The target was ubiquitin-related modifier 1 homolog: MTTLELQFGGGLEALFSHKKQMEVRVPDESVRTIKDLIEYIRTTLIRERHDMFISQGTLRPGILVLVNDVDWELVDAREYVLKEGDHISFISTLHGG

The starting binder was a nanobody (VHH): EVQLVESGGGLVQPGGSLRLSCAASGRTLSDYYLAWFRQAPGQEREFVAGIIWSVGFTLYADSVRGRFTNSRDNSKNTLYLQMNSLRAEDTAVYYCAARLLYGGGSYRDENYFKYWGQGTLVTVSS

The two are predicted to dock like this:
Amino acid sequence: MTTLELQFGGGLEALFSHKKQMEVRVPDESVRTIKDLIEYIRTTLIRERHDMFISQGTLRPGILVLVNDVDWELVDAREYVLKEGDHISFISTLHGG
Amino acid sequence: EVQLVESGGGLVQPGGSLRLSCAASGRTLSDYYLAWFRQAPGQEREFVAGIIWSVGFTLYADSVRGRFTNSRDNSKNTLYLQMNSLRAEDTAVYYCAARLLYGGGSYRDENYFKYWGQGTLVTVSS
């Protein structure tokens, strides 16, 4: 199990029943990278309006992903290997009209 | 071109409060991340707090979390830093800085920020 601090903003917190921040424990055999974490969030933590998070099999465009407050592109993006205590933030920066 | 002007610095006692302002002009800020950095004498400039302008999402250095509040007023193009429970170690020149949101890199590293104000001095002393 890997313990992560997840943070959601820019309206995405609506998908998580009023929670802007949550501690989650993920099975480290099946959730090793941020790519795996995105799928875990989609299938396990989101109950409705999945299209606010995932579009066409990938993270919805306009969602900024931060790993310990750094843009994930700096640390290998989808392939970043999760570490105990990591802070992973998902912030929607664009809203559809 | 983004122009930033800080104000609100001054002398305050330990435990006191102060609010800093950063007036921005020159461009619409919707694609920008704005932040406060500070520099004490003889030290490197350090990240204090930042904000994603379009949505108001904030980041904080651990040293100020719970004591400082970063916010913005979109109608006035102004970034605010409310500083409460001030300590002697908060004494520094405070800078407002801006960078493009989608430029990659670190949101805490001063080298990714293109636009800077001139700074405002905060002194926390008995």

The site combined nonpolar strand residues of the target (Leu64, Leu66 and Ile91) with an acidic loop carrying Asp69 and Asp71. The nanobody's CDR2 loop lay mainly around target Gly9, Gly10 and Ile91, while CDR3 reached both leucines and both aspartates. Numbering is sequential along each chain and follows no antibody scheme.

All structures and outcomes here came from computed predictions of the interface, not from measurement. Each nanobody mutant was built on and compared with the baseline, the best design up to that point.

## Mutant 1: p.Tyr102Arg + p.Tyr107Leu

Two CDR3 tyrosines were replaced. Tyr102 had rested against target Thr93 and hydrogen-bonded to it, while Tyr107 had contacted target Leu66 and Asp71, with a hydrogen bond to the latter. Computed binding went up, and the mutant became the baseline.

Arg102 lay against target Leu64 and formed a salt bridge with Asp71. Leu107 kept the contact with target Leu66 and made a backbone-to-backbone hydrogen bond with Asp69. Elsewhere, binder Leu59 and Leu101 lost their packing against target Leu66 and Thr93, respectively, and binder Gly105 lost its backbone hydrogen bond to target Asp71. The new interactions probably outweighed these losses, although neither substitution could be credited alone.

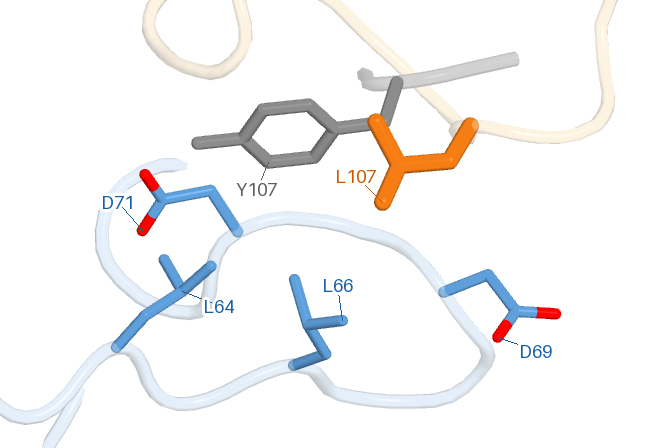
The p.Tyr107Leu substitution beside target Leu64, Leu66, Asp69 and Asp71, with the old side chain gray, the new one orange and target residues blue. Only one of the repeated predictions is pictured each time, with dashes for its possible hydrogen bonds; the discussion ignores those that don't recur across predictions.

## Mutant 2: p.Arg102Lys

Lysine replaced the arginine that spanned target Leu64 and Asp71, preserving its charge. The predicted effect was negative, and Arg102 stayed. Lys102 still paired with target Asp71 but no longer packed against Leu64, suggesting that arginine's reach and broad guanidinium group supplied something beyond charge.

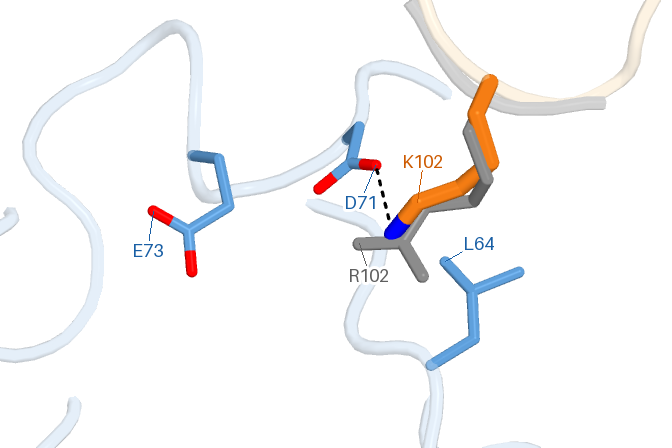
The p.Arg102Lys substitution near target Leu64, Asp71 and Glu73.

## Mutant 3: p.Gly105Asn + p.Leu107Phe

In CDR3, Gly105 had only grazed target Asp69, Val70 and Leu74, whereas Leu107 had engaged target Leu66 and the Asp69 backbone. The pair was predicted to destabilize the complex greatly and was discarded. No reliable binding geometry emerged. Either larger side chain might have crowded the loop against the target.

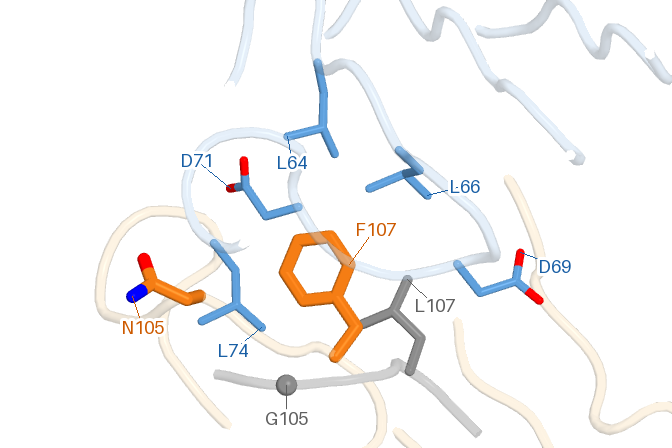
The p.Gly105Asn + p.Leu107Phe pair with target Leu64, Leu66, Asp69, Asp71 and Leu74.

## Mutant 4: p.Val55Tyr

Tyrosine replaced CDR2 Val55, which in the baseline sat against target Thr93 and His95. Computed binding went down sharply, leaving the baseline unchanged. The mutant could not be placed with confidence, perhaps because the phenolic ring needed more room than this spot offered.

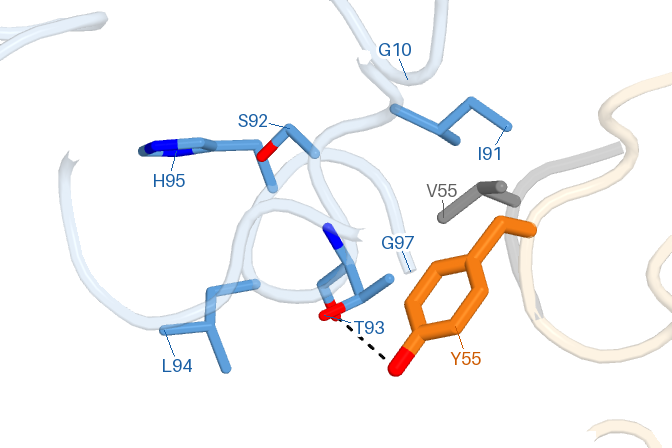
The p.Val55Tyr substitution near target Gly10, Ile91, Thr93 and His95.

## Mutant 5: p.Phe57Lys

Phe57 of CDR2 had covered target Gly9 and Ile91. The predicted effect of lysine was strongly negative, so phenylalanine was retained. The new contacts were uncertain. A flat ring can lie close over a glycine while burying a neighbouring aliphatic group, a role that a flexible, charged chain probably could not fill.

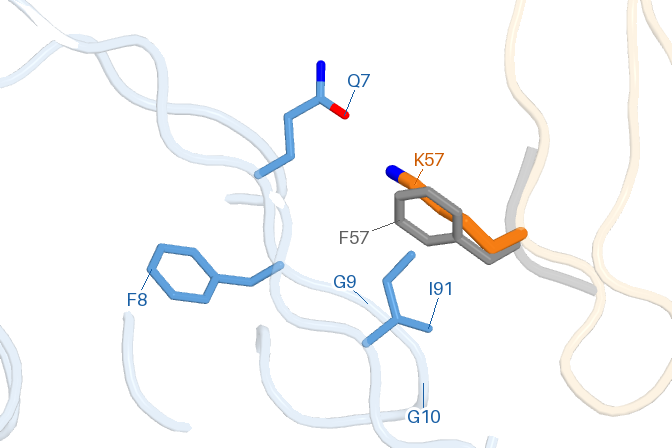
The p.Phe57Lys substitution beside target Gln7, Gly9 and Ile91.

## Mutant 6: p.Val55Leu + p.Leu59Asp

On the CDR2 side, Val55 had packed against target Thr93 and His95, and Leu59 had lightly brushed target Gln7 and Asp69. Computed binding went far down, and neither substitution was kept. Without a dependable model, the cause remained open: leucine may have been too bulky, or the new carboxylate may have been repelled by target Asp69.

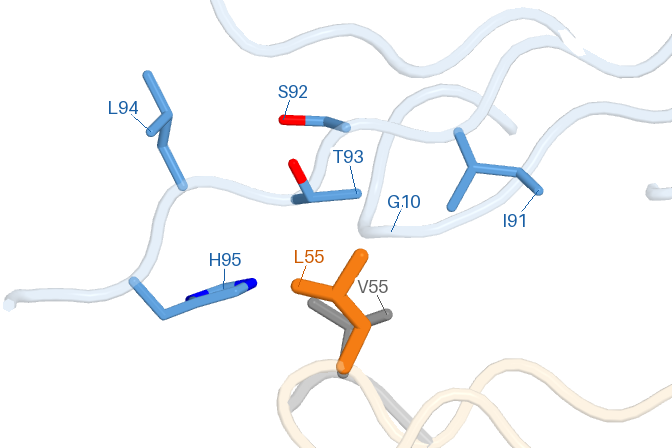
The p.Val55Leu substitution, overlaid on the baseline pose, near target Gly10, Thr93 and His95.

## Mutant 7: p.Gly105Glu

Glutamate replaced the CDR3 glycine that skimmed target Asp69, Val70 and Leu74. This was predicted to destabilize the complex severely, and glycine stayed. No convincing arrangement was found. Added bulk, lost backbone freedom or negative charge beside the acidic loop could each have contributed.

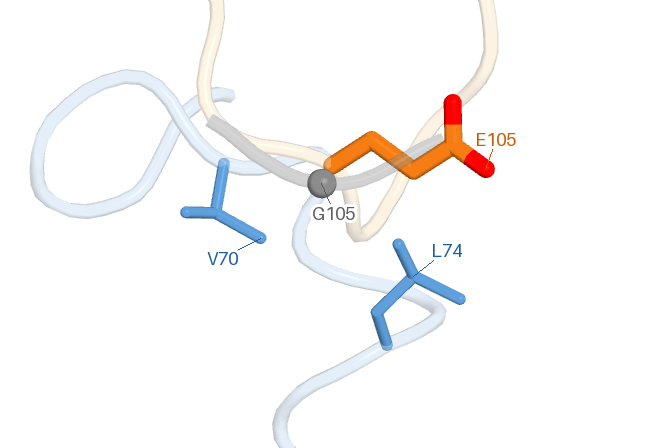
The p.Gly105Glu substitution, superposed on the baseline pose, with target Val70 and Leu74.

## Mutant 8: p.Arg102Lys + p.Ser106Thr

Binder Arg102 had engaged target Leu64 and Asp71, while binder Ser106 had made only marginal contact with target Asn68, Asp69 and Val70. The predicted effect was strongly negative, and the baseline stood. The contacts could not be reliably assigned. Because lysine alone had cost less, the branched threonine probably added a penalty, by itself or in combination.

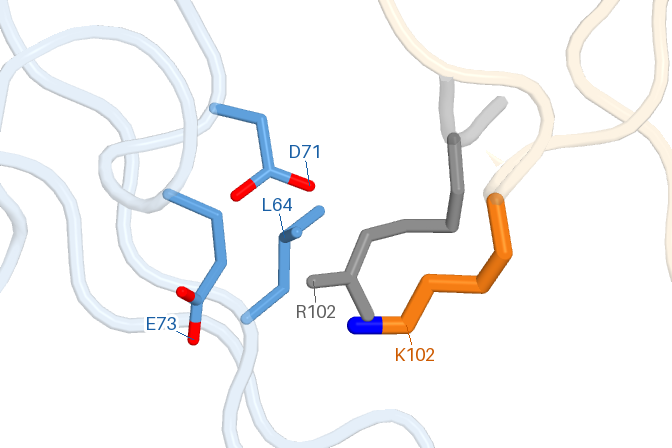
The p.Arg102Lys substitution with target Leu64, Asp71 and Glu73.

## Mutant 9: p.Gly105Leu + p.Ser106Val

Two small CDR3 residues, both in glancing contact with the target around Asp69 and Val70, became larger and hydrophobic. Computed binding went down steeply, and the pair was dropped. The binding mode was unresolved. This stretch may have needed small residues to hold its shape, though the two effects could not be separated.

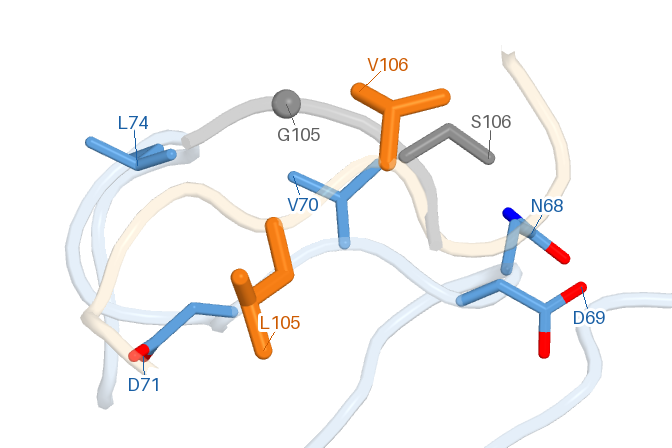
The p.Gly105Leu + p.Ser106Val pair, overlaid on the baseline pose, near target Asn68 to Asp71 and Leu74.

## Mutant 10: p.Arg108Gly

Arg108 of CDR3 had lain against target Asp69 and formed a salt bridge with it. Removing its side chain was predicted to destabilize the complex, so arginine was kept. Gly108 made no persistent target contact, and the missing ion pair was the simplest explanation.

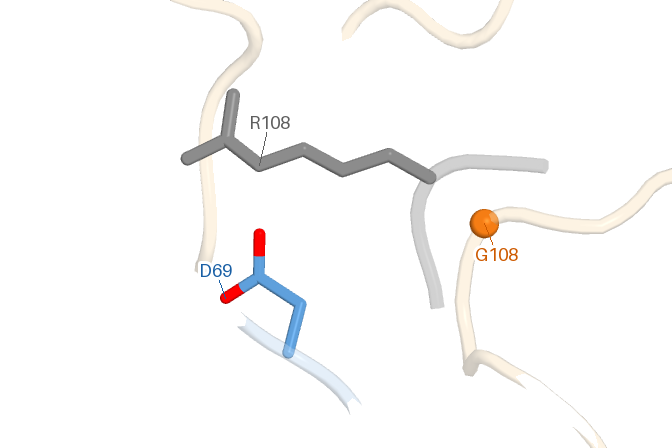
The p.Arg108Gly substitution opposite target Asp69.

## Mutant 11: p.Gly104Phe

Phenylalanine replaced CDR3 Gly104, which had just reached Leu74 on a target helix. The predicted effect was positive, and Phe104 entered the baseline. It touched target Asp71 and Leu74 only lightly, so the contacts did not clearly explain the gain. Some nonpolar burial or a shift in loop conformation was possible.

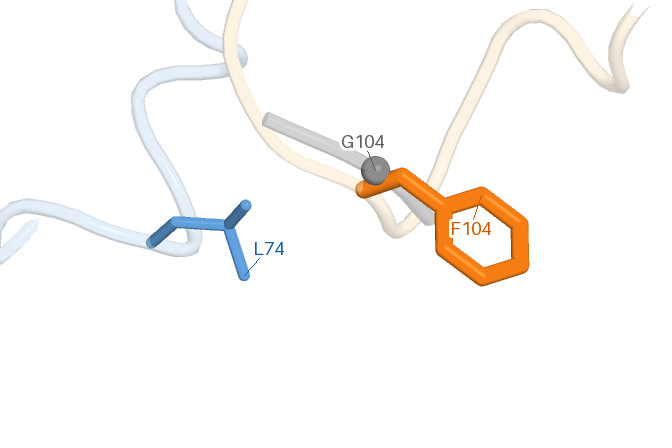
The p.Gly104Phe substitution near target Leu74.

## Mutant 12: p.Leu107Arg

Binder Leu107 had rested on target Leu66, with its backbone bonded to that of target Asp69. With arginine there, computed binding went down heavily, and leucine was retained. No trustworthy structure resulted. Despite the nearby acids, this position faced a nonpolar side chain, where burying a charge was probably costly.

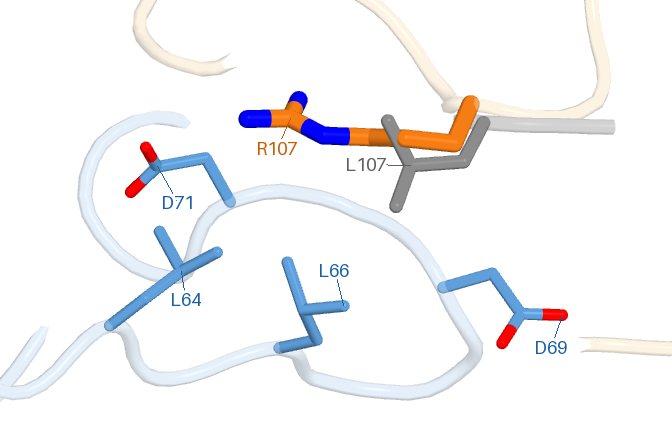
The p.Leu107Arg substitution among target Leu64, Leu66, Asp69 and Asp71.

## Mutant 13: p.Val55Ala

The CDR2 valine adjoining target Thr93 and His95 was shortened to alanine. This was predicted to stabilize the complex and was carried into the baseline. Ala55 gave up that packing and only brushed target Gly10, Ile91 and Ser92. Together with the tyrosine and leucine mutants, this suggested a cramped position where less bulk let CDR2 settle more comfortably.

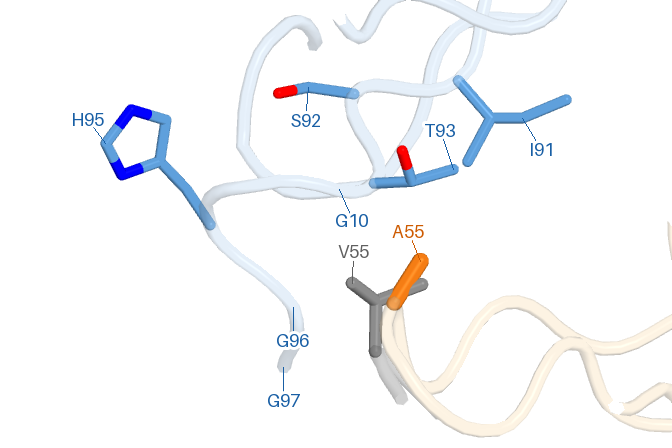
The p.Val55Ala substitution near target Gly10, Ile91, Ser92, Thr93 and His95.

## Mutant 14: p.Gly105Leu

Leucine, now as a single substitution, replaced the glycine at the fringe of target Asp69, Val70 and Leu74. The predicted effect was strongly negative, and the baseline was unchanged. The complex could not be modelled confidently. Since leucine is uncharged, size or backbone geometry seemed the likely constraint.

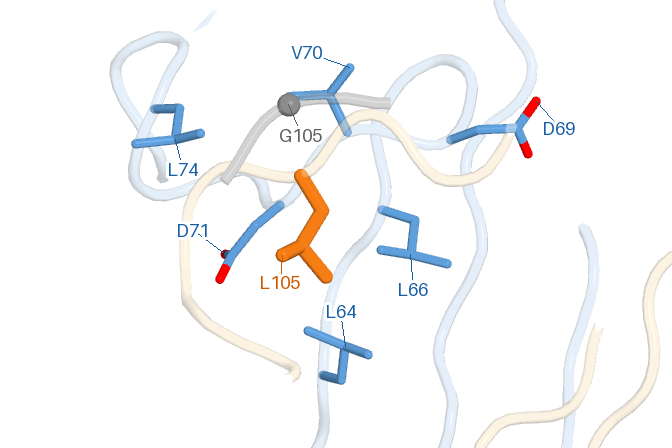
The p.Gly105Leu substitution, superposed on the baseline pose, beside target Asp69, Val70, Asp71 and Leu74.

## Mutant 15: p.Leu101Pro + p.Arg108Asp

In CDR3, Leu101 had contacted target Leu64, and Arg108 had paired with target Asp69. Computed binding went down sharply, and both substitutions were rejected. The mutant's placement was uncertain. Proline could have distorted the loop, and aspartate could have turned attraction into repulsion, but their shares were unknown.

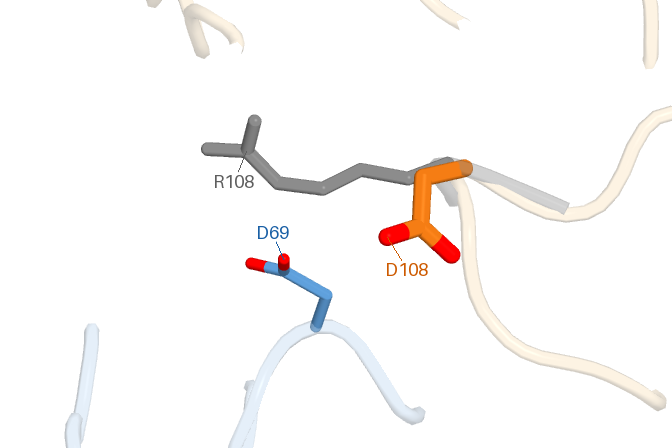
The p.Arg108Asp substitution opposite target Asp69.

## Mutant 16: p.Gly105Asp

Aspartate replaced binder Gly105, which had made faint contact with target Asp69, Val70 and Leu74. It was predicted to destabilize the complex greatly and was not adopted. No reliable geometry was obtained. Charge repulsion may have contributed, but the feature shared by every mutant at this position was the loss of glycine's small size and flexibility.

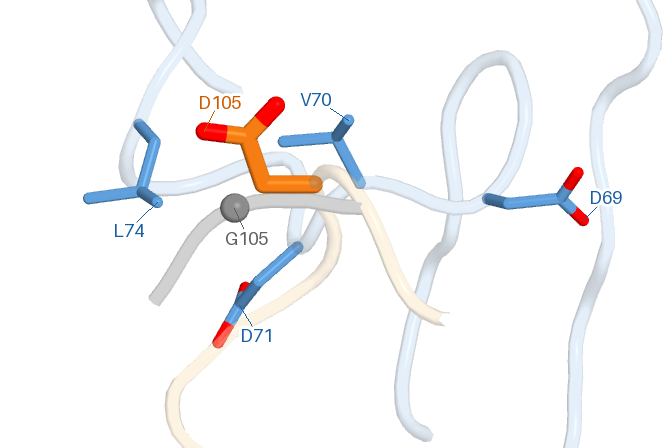
The p.Gly105Asp substitution, overlaid on the baseline pose, with target Asp69, Val70, Asp71 and Leu74.

## The resulting design

The best design carried p.Val55Ala + p.Tyr102Arg + p.Gly104Phe + p.Tyr107Leu: EVQLVESGGGLVQPGGSLRLSCAASGRTLSDYYLAWFRQAPGQEREFVAGIIWSAGFTLYADSVRGRFTNSRDNSKNTLYLQMNSLRAEDTAVYYCAARLLRGFGSLRDENYFKYWGQGTLVTVSS

Its computed binding was far above that of the starting nanobody, and its interface was predicted with confidence.

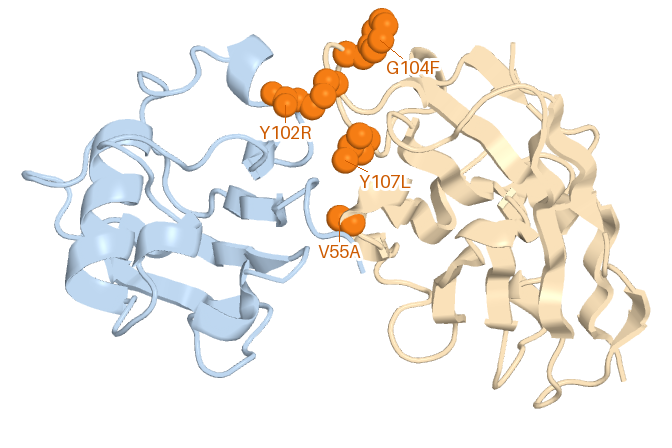
The whole final complex, with the target pale blue, the binder pale orange and side chains that differ from the start as orange spheres.

## What the target asked of a binder

The predictions favored nonpolar side chains over the target's strands. Binder Ile52 met target Ile91, binder Phe57 covered target Gln7, Gly9 and Ile91, and binder Leu101 and Leu107 met target Leu64 and Leu66, respectively. At the acidic loop they favored arginines: binder Arg108 paired with target Asp69, and binder Arg102 paired with target Asp71 while packing against Leu64 as lysine did not. Backbone hydrogen bonds from binder Gly103 to target Asp71 and from binder Leu107 to target Asp69 completed the interface.

Around this core, the predictions preferred a small residue at binder position 55, phenylalanine over glycine at 104, and glycine at 105, although none made much contact. They disfavored bulk at 55, positive charge at 57 or 107, loss of either arginine, and every side chain tried at 105. Branched residues at 106, aspartate at 59, proline at 101 and phenylalanine at 107 also warranted caution, but each was seen only alongside another substitution.